A binder at this site on thioredoxin from Clavicipitaceae faces a mixed chemical problem. It must pair with the backbone of an N-terminal loop, accommodate a cluster of glutamates, and cover a small nonpolar patch on the adjoining helix. The binder here was a nanobody (VHH), numbered sequentially along its chain rather than by an antibody scheme. All structures and outcomes described are model predictions, and none was measured experimentally.

Target: MAGSMTQIESVEEFDTLLRKSQNLVADFTSGWCKPCGFITPKYNALAQQYSNVKFVVVNVDKNPVLSRRYDVKELPTFLLFRRSRKVDVCYGLDEDALETKVKKLASKTN

Starting nanobody: DVQLQASGGGSVQAGGSLRLSCVASQNISDFVALGWYRQVPGSQRERVALIVGDKITYAGSVEGRFTISRDNAKNSIYLQMNNLKPEDSAVYYCRAVDNFQYWGQGTQVTVSS

Predicted structure:
Amino acid sequence: MAGSMTQIESVEEFDTLLRKSQNLVADFTSGWCKPCGFITPKYNALAQQYSNVKFVVVNVDKNPVLSRRYDVKELPTFLLFRRSRKVDVCYGLDEDALETKVKKLASKTN
Amino acid sequence: DVQLQASGGGSVQAGGSLRLSCVASQNISDFVALGWYRQVPGSQRERVALIVGDKITYAGSVEGRFTISRDNAKNSIYLQMNNLKPEDSAVYYCRAVDNFQYWGQGTQVTVSS
């Protein structure tokens, strides 16, 4: 079967992907967050466009430790990581801001 | 694309054992995570057992009864299920993760009292 965007299933899985990926973006979301669905198509498109960036989804109800670790207070929240460090954040449904920040992340090589 | 083929399910009486197998179409040593999940109709899919690197974790309800393992030479992961209980009845899915996640098609386990 064709693969799908990774839905994070544990803190250990997230930490391992973060460690193995030079660039990673995490979409903090939930099933009850109706606005979150509006930006999902753009997020999926960016994941296909920027193959040197890992894209994951974190359901905050399933992963409360991760949402507390990064102080996620609103949904959707997109965290951008380089070399396992949070370097940027994008809040809400601003597709252009998300794309700009992902493009900037993808352009870094170190 | 990665293909995962799950098998080994069936009907068994409480107290019995089953061994599930999941064969991958590529080297399983390349995956970040490997696992088994289960789902009862109307409920969310739940994690049963997970391998991340060298670390193995189990759901509390199966710990001591279930064992996840892998055989890299056969590109396979397994779930040995002992002392089965009716509440273990579900469709079991294998999962593998690299840049994407992949699911097997599922194998039904039915445990009768």

Initially, the nanobody's CDR3 lay along the target's N-terminal loop, while CDR1 and CDR2 met the helix bearing target Glu12 and Glu13. Each trial modified the best design so far, termed the incumbent, and was compared with it. Residues belong to the nanobody unless marked as the target's.

## Trial 1

Val52→Lys in CDR2 ranked far lower. Valine had packed against target Glu12 and Glu13, whereas the variant could not be placed reliably. Lysine offered a complementary charge, but its length may not have suited this close contact.

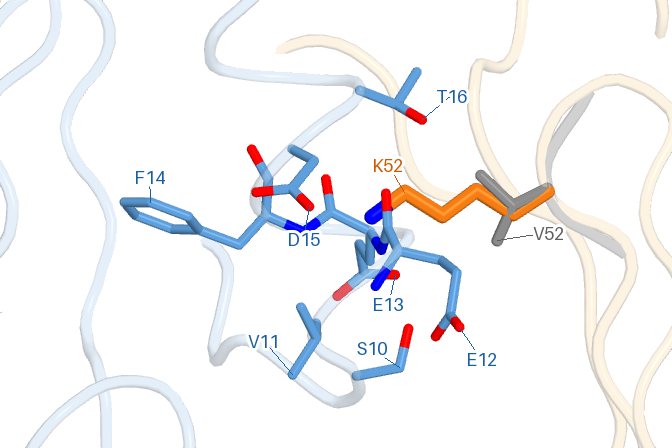
Val52→Lys laid onto the earlier pose near target Glu12 and Glu13, with the old side chain gray, the new one orange and target residues blue. Here and below, any dashes link polar atoms that lie close in one sampled model; some don't hold up in repeat predictions, and the text doesn't count them.

## Trial 2

Val32→Thr in CDR1 was strongly disfavored by the calculation. Valine had rested on target Thr16, Leu17 and Lys20, and no dependable complex emerged without it. Threonine is similar in shape, so its hydroxyl was probably unwelcome on this largely nonpolar patch.

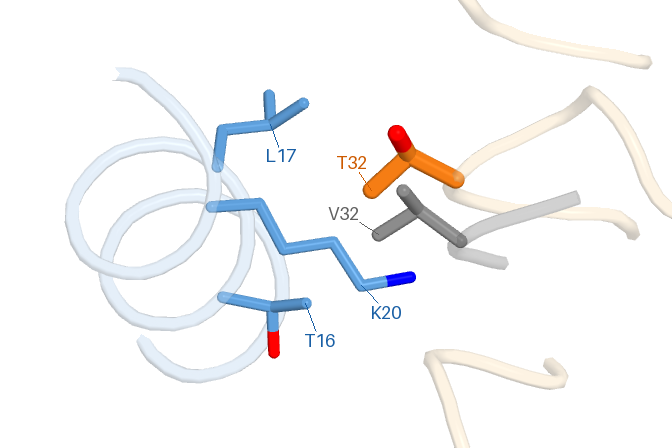
Val32→Thr with target Thr16, Leu17 and Lys20.

## Trial 3

Val52→Ile was far inferior by the score, and its binding mode was uncertain. Isoleucine keeps valine's branching and nonpolar character but adds a carbon, suggesting little spare room against target Glu12 and Glu13.

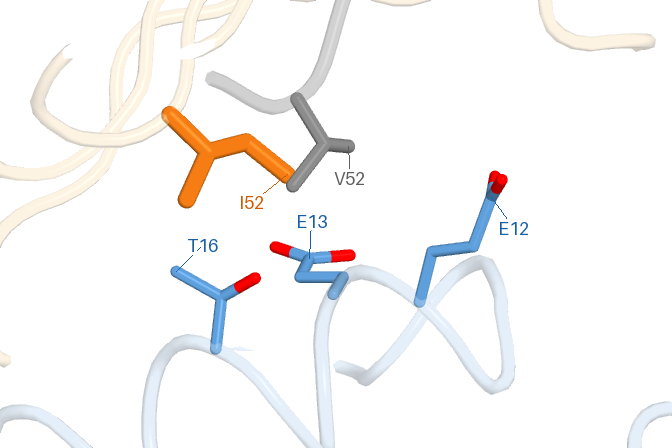
Val52→Ile with target Glu12, Glu13 and Thr16.

## Trial 4

Asn99→Ser in CDR3 left the ranking essentially unchanged, and the incumbent was kept. Asparagine had hydrogen-bonded to and packed against target Lys54, while the shorter serine only grazed target Thr6 and Lys54. That hydrogen bond apparently contributed little.

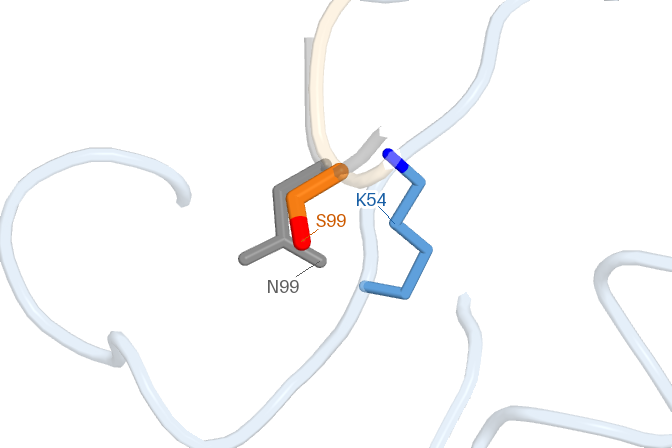
Asn99→Ser with target Lys54.

## Trial 5

Thr57→Leu in CDR2 was expected to give a much weaker binder. Threonine had made no persistent target contact, yet the variant lacked a credible placement. The contacts do not explain this result.

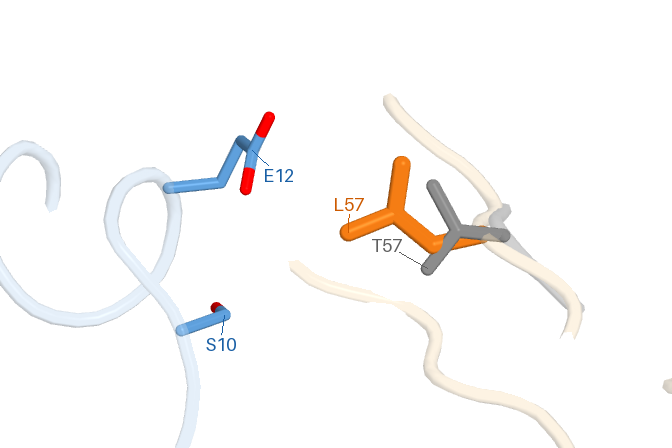
Thr57→Leu with target Ser10 and Glu12.

## Trial 6

Arg95→Lys/Tyr102→Val, both in CDR3, ranked far below the incumbent, with no well-defined complex. Arginine had hydrogen-bonded to the backbone of target Gln7, packed on target Glu9 and formed a salt bridge with target Glu13. Tyrosine had covered target Ala2 and Gly3. Losing either the multi-donor guanidinium group or the aromatic ring could have been responsible.

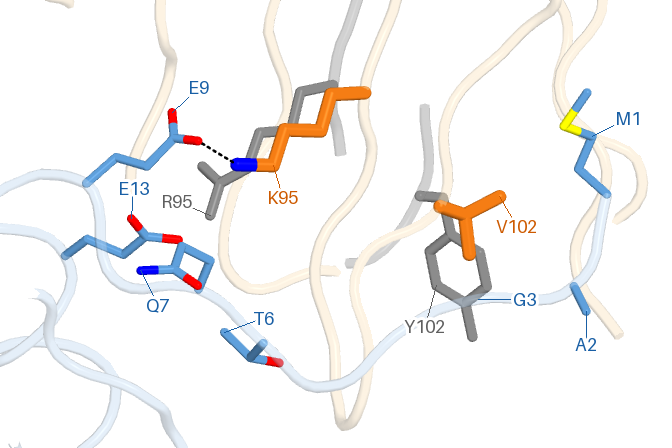
Arg95→Lys/Tyr102→Val with target Ala2, Gly3, Gln7, Glu9 and Glu13.

## Trial 7

Val52→Thr was inferior by the score, though less severely than the earlier substitutions here. Threonine still packed on target Glu12 but no longer on target Glu13. Together, the three variants suggested that this position needs valine's size first and its nonpolar surface second.

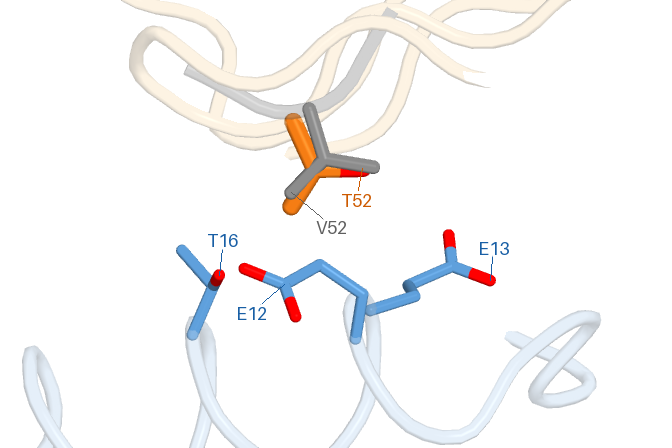
Val52→Thr with target Glu12, Glu13 and Thr16.

## Trial 8

The calculation heavily disfavored Ala33→His in CDR1. Alanine's methyl group had sat against target Glu13, and the variant's position could not be established. An imidazole ring was plausibly too bulky for that space.

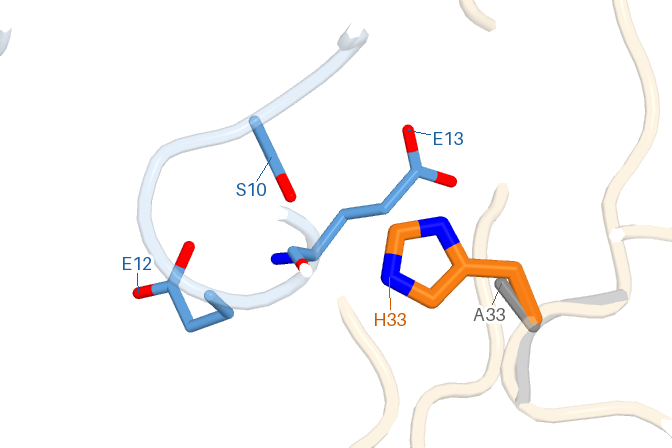
Ala33→His laid onto the earlier pose near target Ser10, Glu12 and Glu13.

## Trial 9

Lys55→Arg/Tyr102→Ile, in CDR2 and CDR3 respectively, ranked much lower and yielded no trustworthy geometry. Lysine had packed on target Glu12 and formed a salt bridge with it, while tyrosine had covered target Ala2 and Gly3. Arginine preserved the charge but changed its shape, and isoleucine removed the ring. Their effects could not be separated.

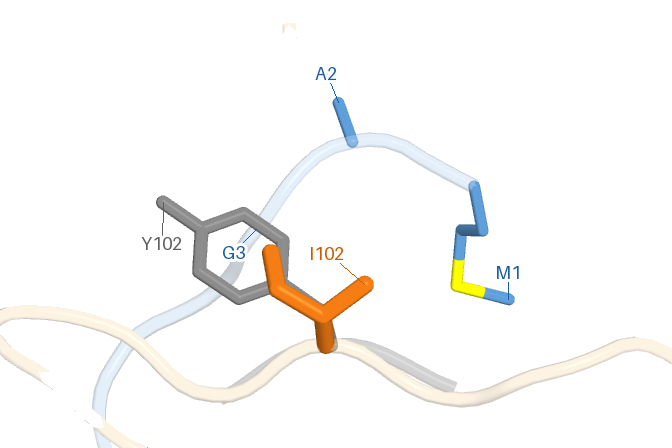
Tyr102→Ile with target Met1, Ala2 and Gly3.

## Trial 10

Tyr102→Trp was favored by the calculation and became the incumbent. Tryptophan packed on the same target residues, Ala2 and Gly3. Elsewhere, framework Tyr37 gained a hydrogen bond to target Glu9, and Gln101 gained a hydrogen bond and packing with target Ser4. A broad indole can lie flat on such small residues and may have steadied the surrounding interface.

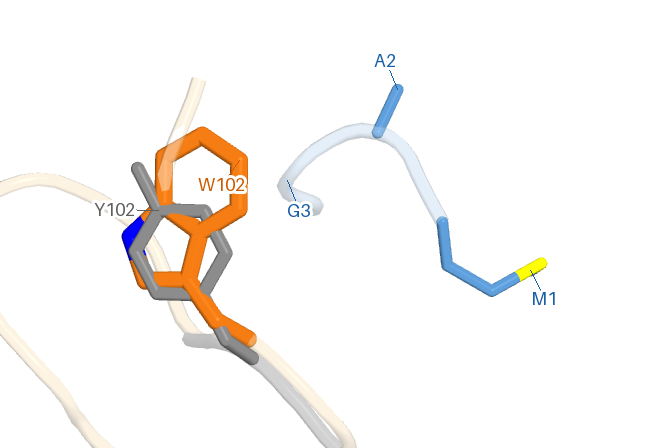
Tyr102→Trp with target Met1, Ala2 and Gly3.

## Trial 11

Ile28→Val/Phe100→Trp was predicted to give a stronger binder, and both substitutions were carried forward. Position 28 in CDR1 made no lasting target contact before or after. In CDR3, Trp100 kept phenylalanine's packing on target Gly3 and Ser4 and extended it to target Met5 and Ala47. The larger ring offers a plausible explanation, but neither substitution was tested alone.

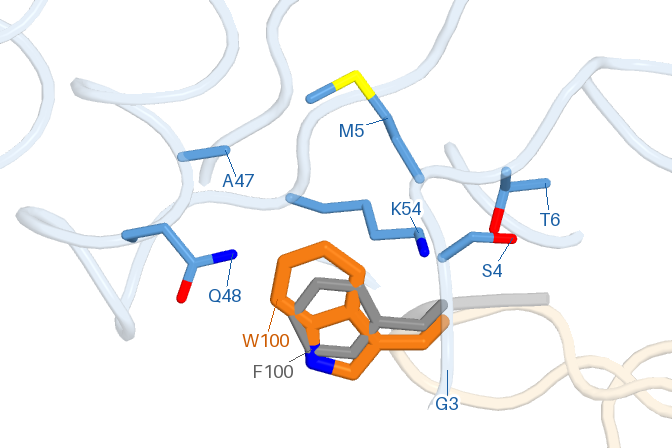
Phe100→Trp with target Gly3, Ser4, Met5 and Ala47.

## Trial 12

Ala33→Gln/Lys55→Leu was markedly inferior by the score, leaving the binding mode unresolved. Glutamine added bulk where alanine had met target Glu13, and leucine could not reproduce lysine's salt bridge to target Glu12. Either could account for the outcome.

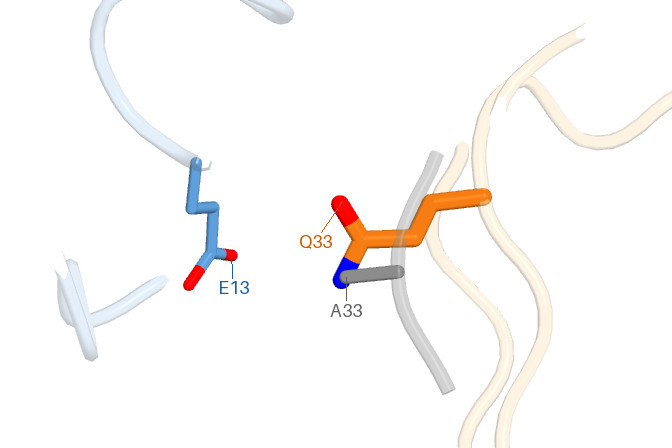
Ala33→Gln with target Glu13.

## Trial 13

Trp102→Met ranked lower. Methionine kept the contact with target Gly3 but lost target Ala2. Neighboring Gln101 also lost a hydrogen bond to target Ser4 and its packing on target Ser4 and Gln7. A flexible chain seemed to support this stretch less well than a rigid ring.

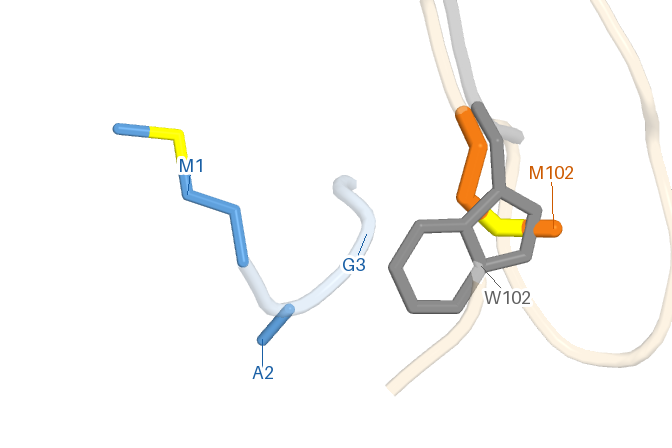
Trp102→Met with target Met1, Ala2 and Gly3.

## Trial 14

A much weaker binder was expected from Arg95→Lys/Asp98→Asn in CDR3. Lysine formed a salt bridge with target Glu9, replacing arginine's contacts with target Gln7, Glu9 and Glu13. Asp98 had made a backbone hydrogen bond with target Lys54, whereas asparagine only brushed target Thr6, Leu17 and Lys54. Ala33 also lost its packing on target Glu13, and Gln101 a hydrogen bond to target Ser4. Retaining a positive charge did not preserve the network, although both substitutions may have contributed.

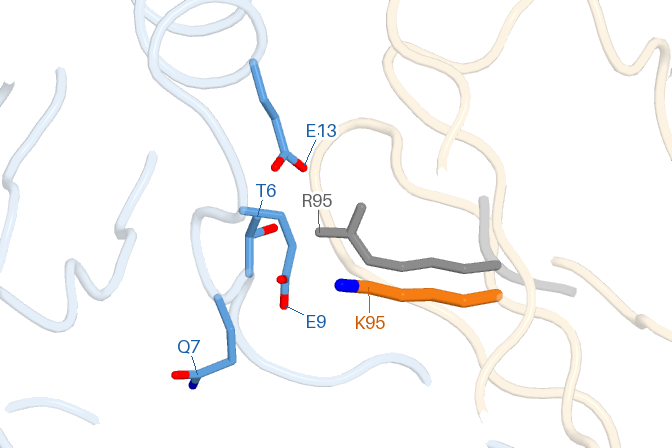
Arg95→Lys with target Thr6, Gln7, Glu9 and Glu13.

## Trial 15

Val32→Tyr/Trp100→Lys was sharply disfavored by the calculation and could not be positioned with confidence. Tyrosine may have crowded valine's site on target Thr16, Leu17 and Lys20. Lysine put a charged chain in place of the ring that had spanned target Gly3, Ser4, Met5 and Ala47. The loss could not be assigned to one substitution.

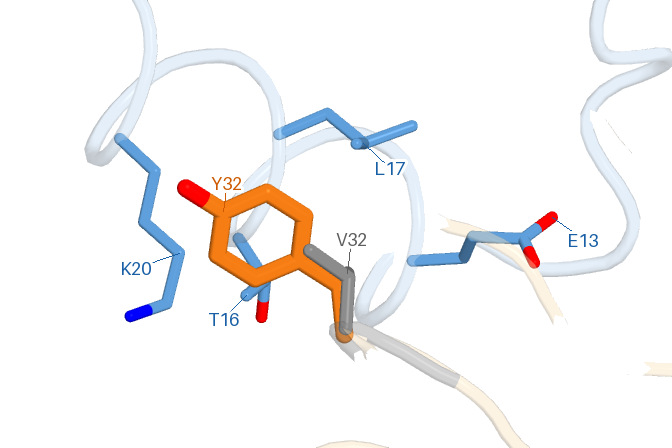
Val32→Tyr laid onto the earlier pose near target Glu13, Thr16, Leu17 and Lys20.

## Trial 16

Arg95→His alone ranked far lower, with no convincing complex. Histidine is shorter than arginine and mostly neutral, so it probably could not link the backbone of target Gln7 with target Glu13. Like lysine, it lacks a guanidinium group able to serve several acceptors at once.

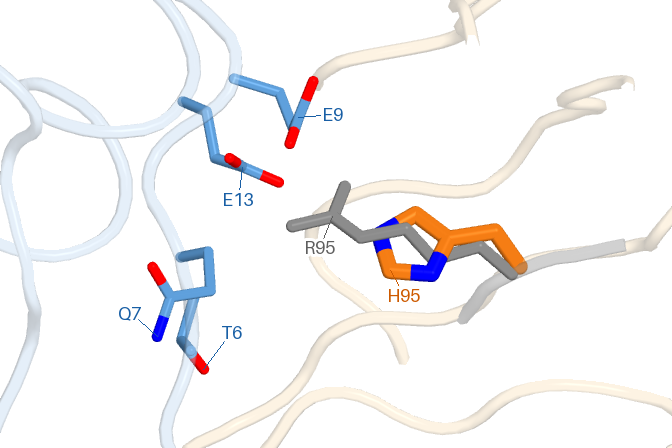
Arg95→His with target Thr6, Gln7, Glu9 and Glu13.

## Trial 17

Val97→Ser in CDR3 was superior by the score and became the incumbent. Valine had made only glancing contact with target Thr6 and Glu13, whereas serine hydrogen-bonded to target Glu13. Asp98 and Asn99 gained backbone hydrogen bonds with target Thr6, and Val32 gained packing on target Glu13. In exchange, Trp100 lost its packing on target Gly3, and Gln101 lost packing and one hydrogen bond with target Ser4. A small donor apparently suited the carboxylate and let the loop settle differently.

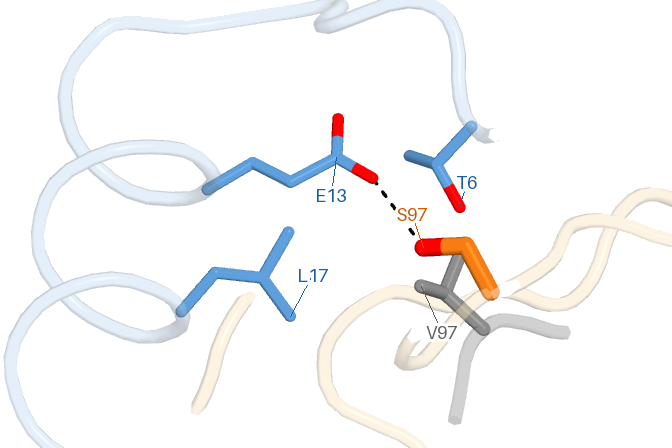
Val97→Ser with target Thr6, Glu13 and Leu17.

## Trial 18

Gln101→Leu in CDR3 was predicted to be a far weaker binder, and its placement was unreliable. Glutamine had paired backbone to backbone with target Ser4, hydrogen-bonded to the backbone of target Met5 and Gln7, and packed on target Met5 and Thr6, with a further backbone hydrogen bond to the latter. Leucine has no side-chain amide, which likely left target backbone groups without partners.

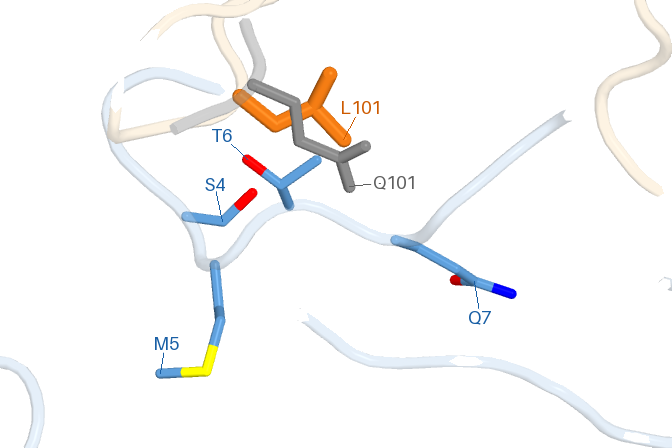
Gln101→Leu with target Ser4, Met5, Thr6 and Gln7.

## Overall result

The best design came from trial 17 and carried Ile28→Val/Val97→Ser/Phe100→Trp/Tyr102→Trp. It ranked far higher than the starting nanobody, and its interface was predicted with confidence.

Final nanobody: DVQLQASGGGSVQAGGSLRLSCVASQNVSDFVALGWYRQVPGSQRERVALIVGDKITYAGSVEGRFTISRDNAKNSIYLQMNNLKPEDSAVYYCRASDNWQWWGQGTQVTVSS

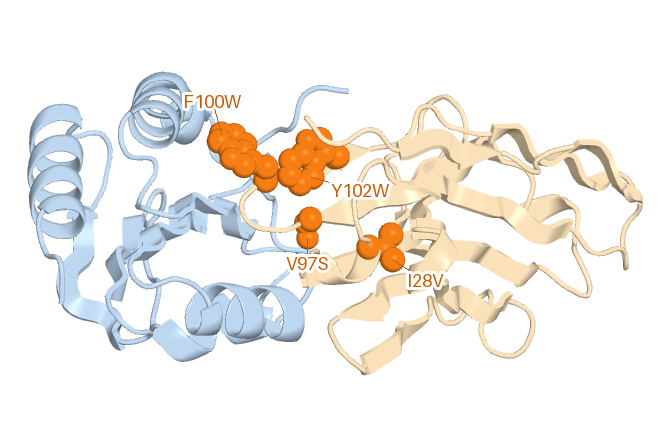
The whole final complex, with the target pale blue, the nanobody pale orange and side chains that differ from the start as orange spheres.

## What the target wants

Along the target's N-terminal loop, the predictions favored Gln101 as a partner for the backbone, flanked by large aromatic residues. Tryptophan was preferred at 102 and was also retained at 100, where it arrived alongside Val28.

At the glutamates, they favored well-placed hydrogen-bond donors. Arg95 and Ser97 engaged target Glu13, while framework Tyr37 and Arg47 engaged target Glu9. Lys55 paired with target Glu12, although it was never varied alone. Against the helix, compact nonpolar side chains were preferred at Val32, Ala33 and Val52. Position 99 tolerated serine.

The calculations argued against added bulk at 33 or 52, a hydroxyl at 32 or 52, leucine at 57 or 101, replacing Arg95, and giving up the ring at 102. Despite the site's acidity, they did not favor adding a positive charge where a small side chain already fitted.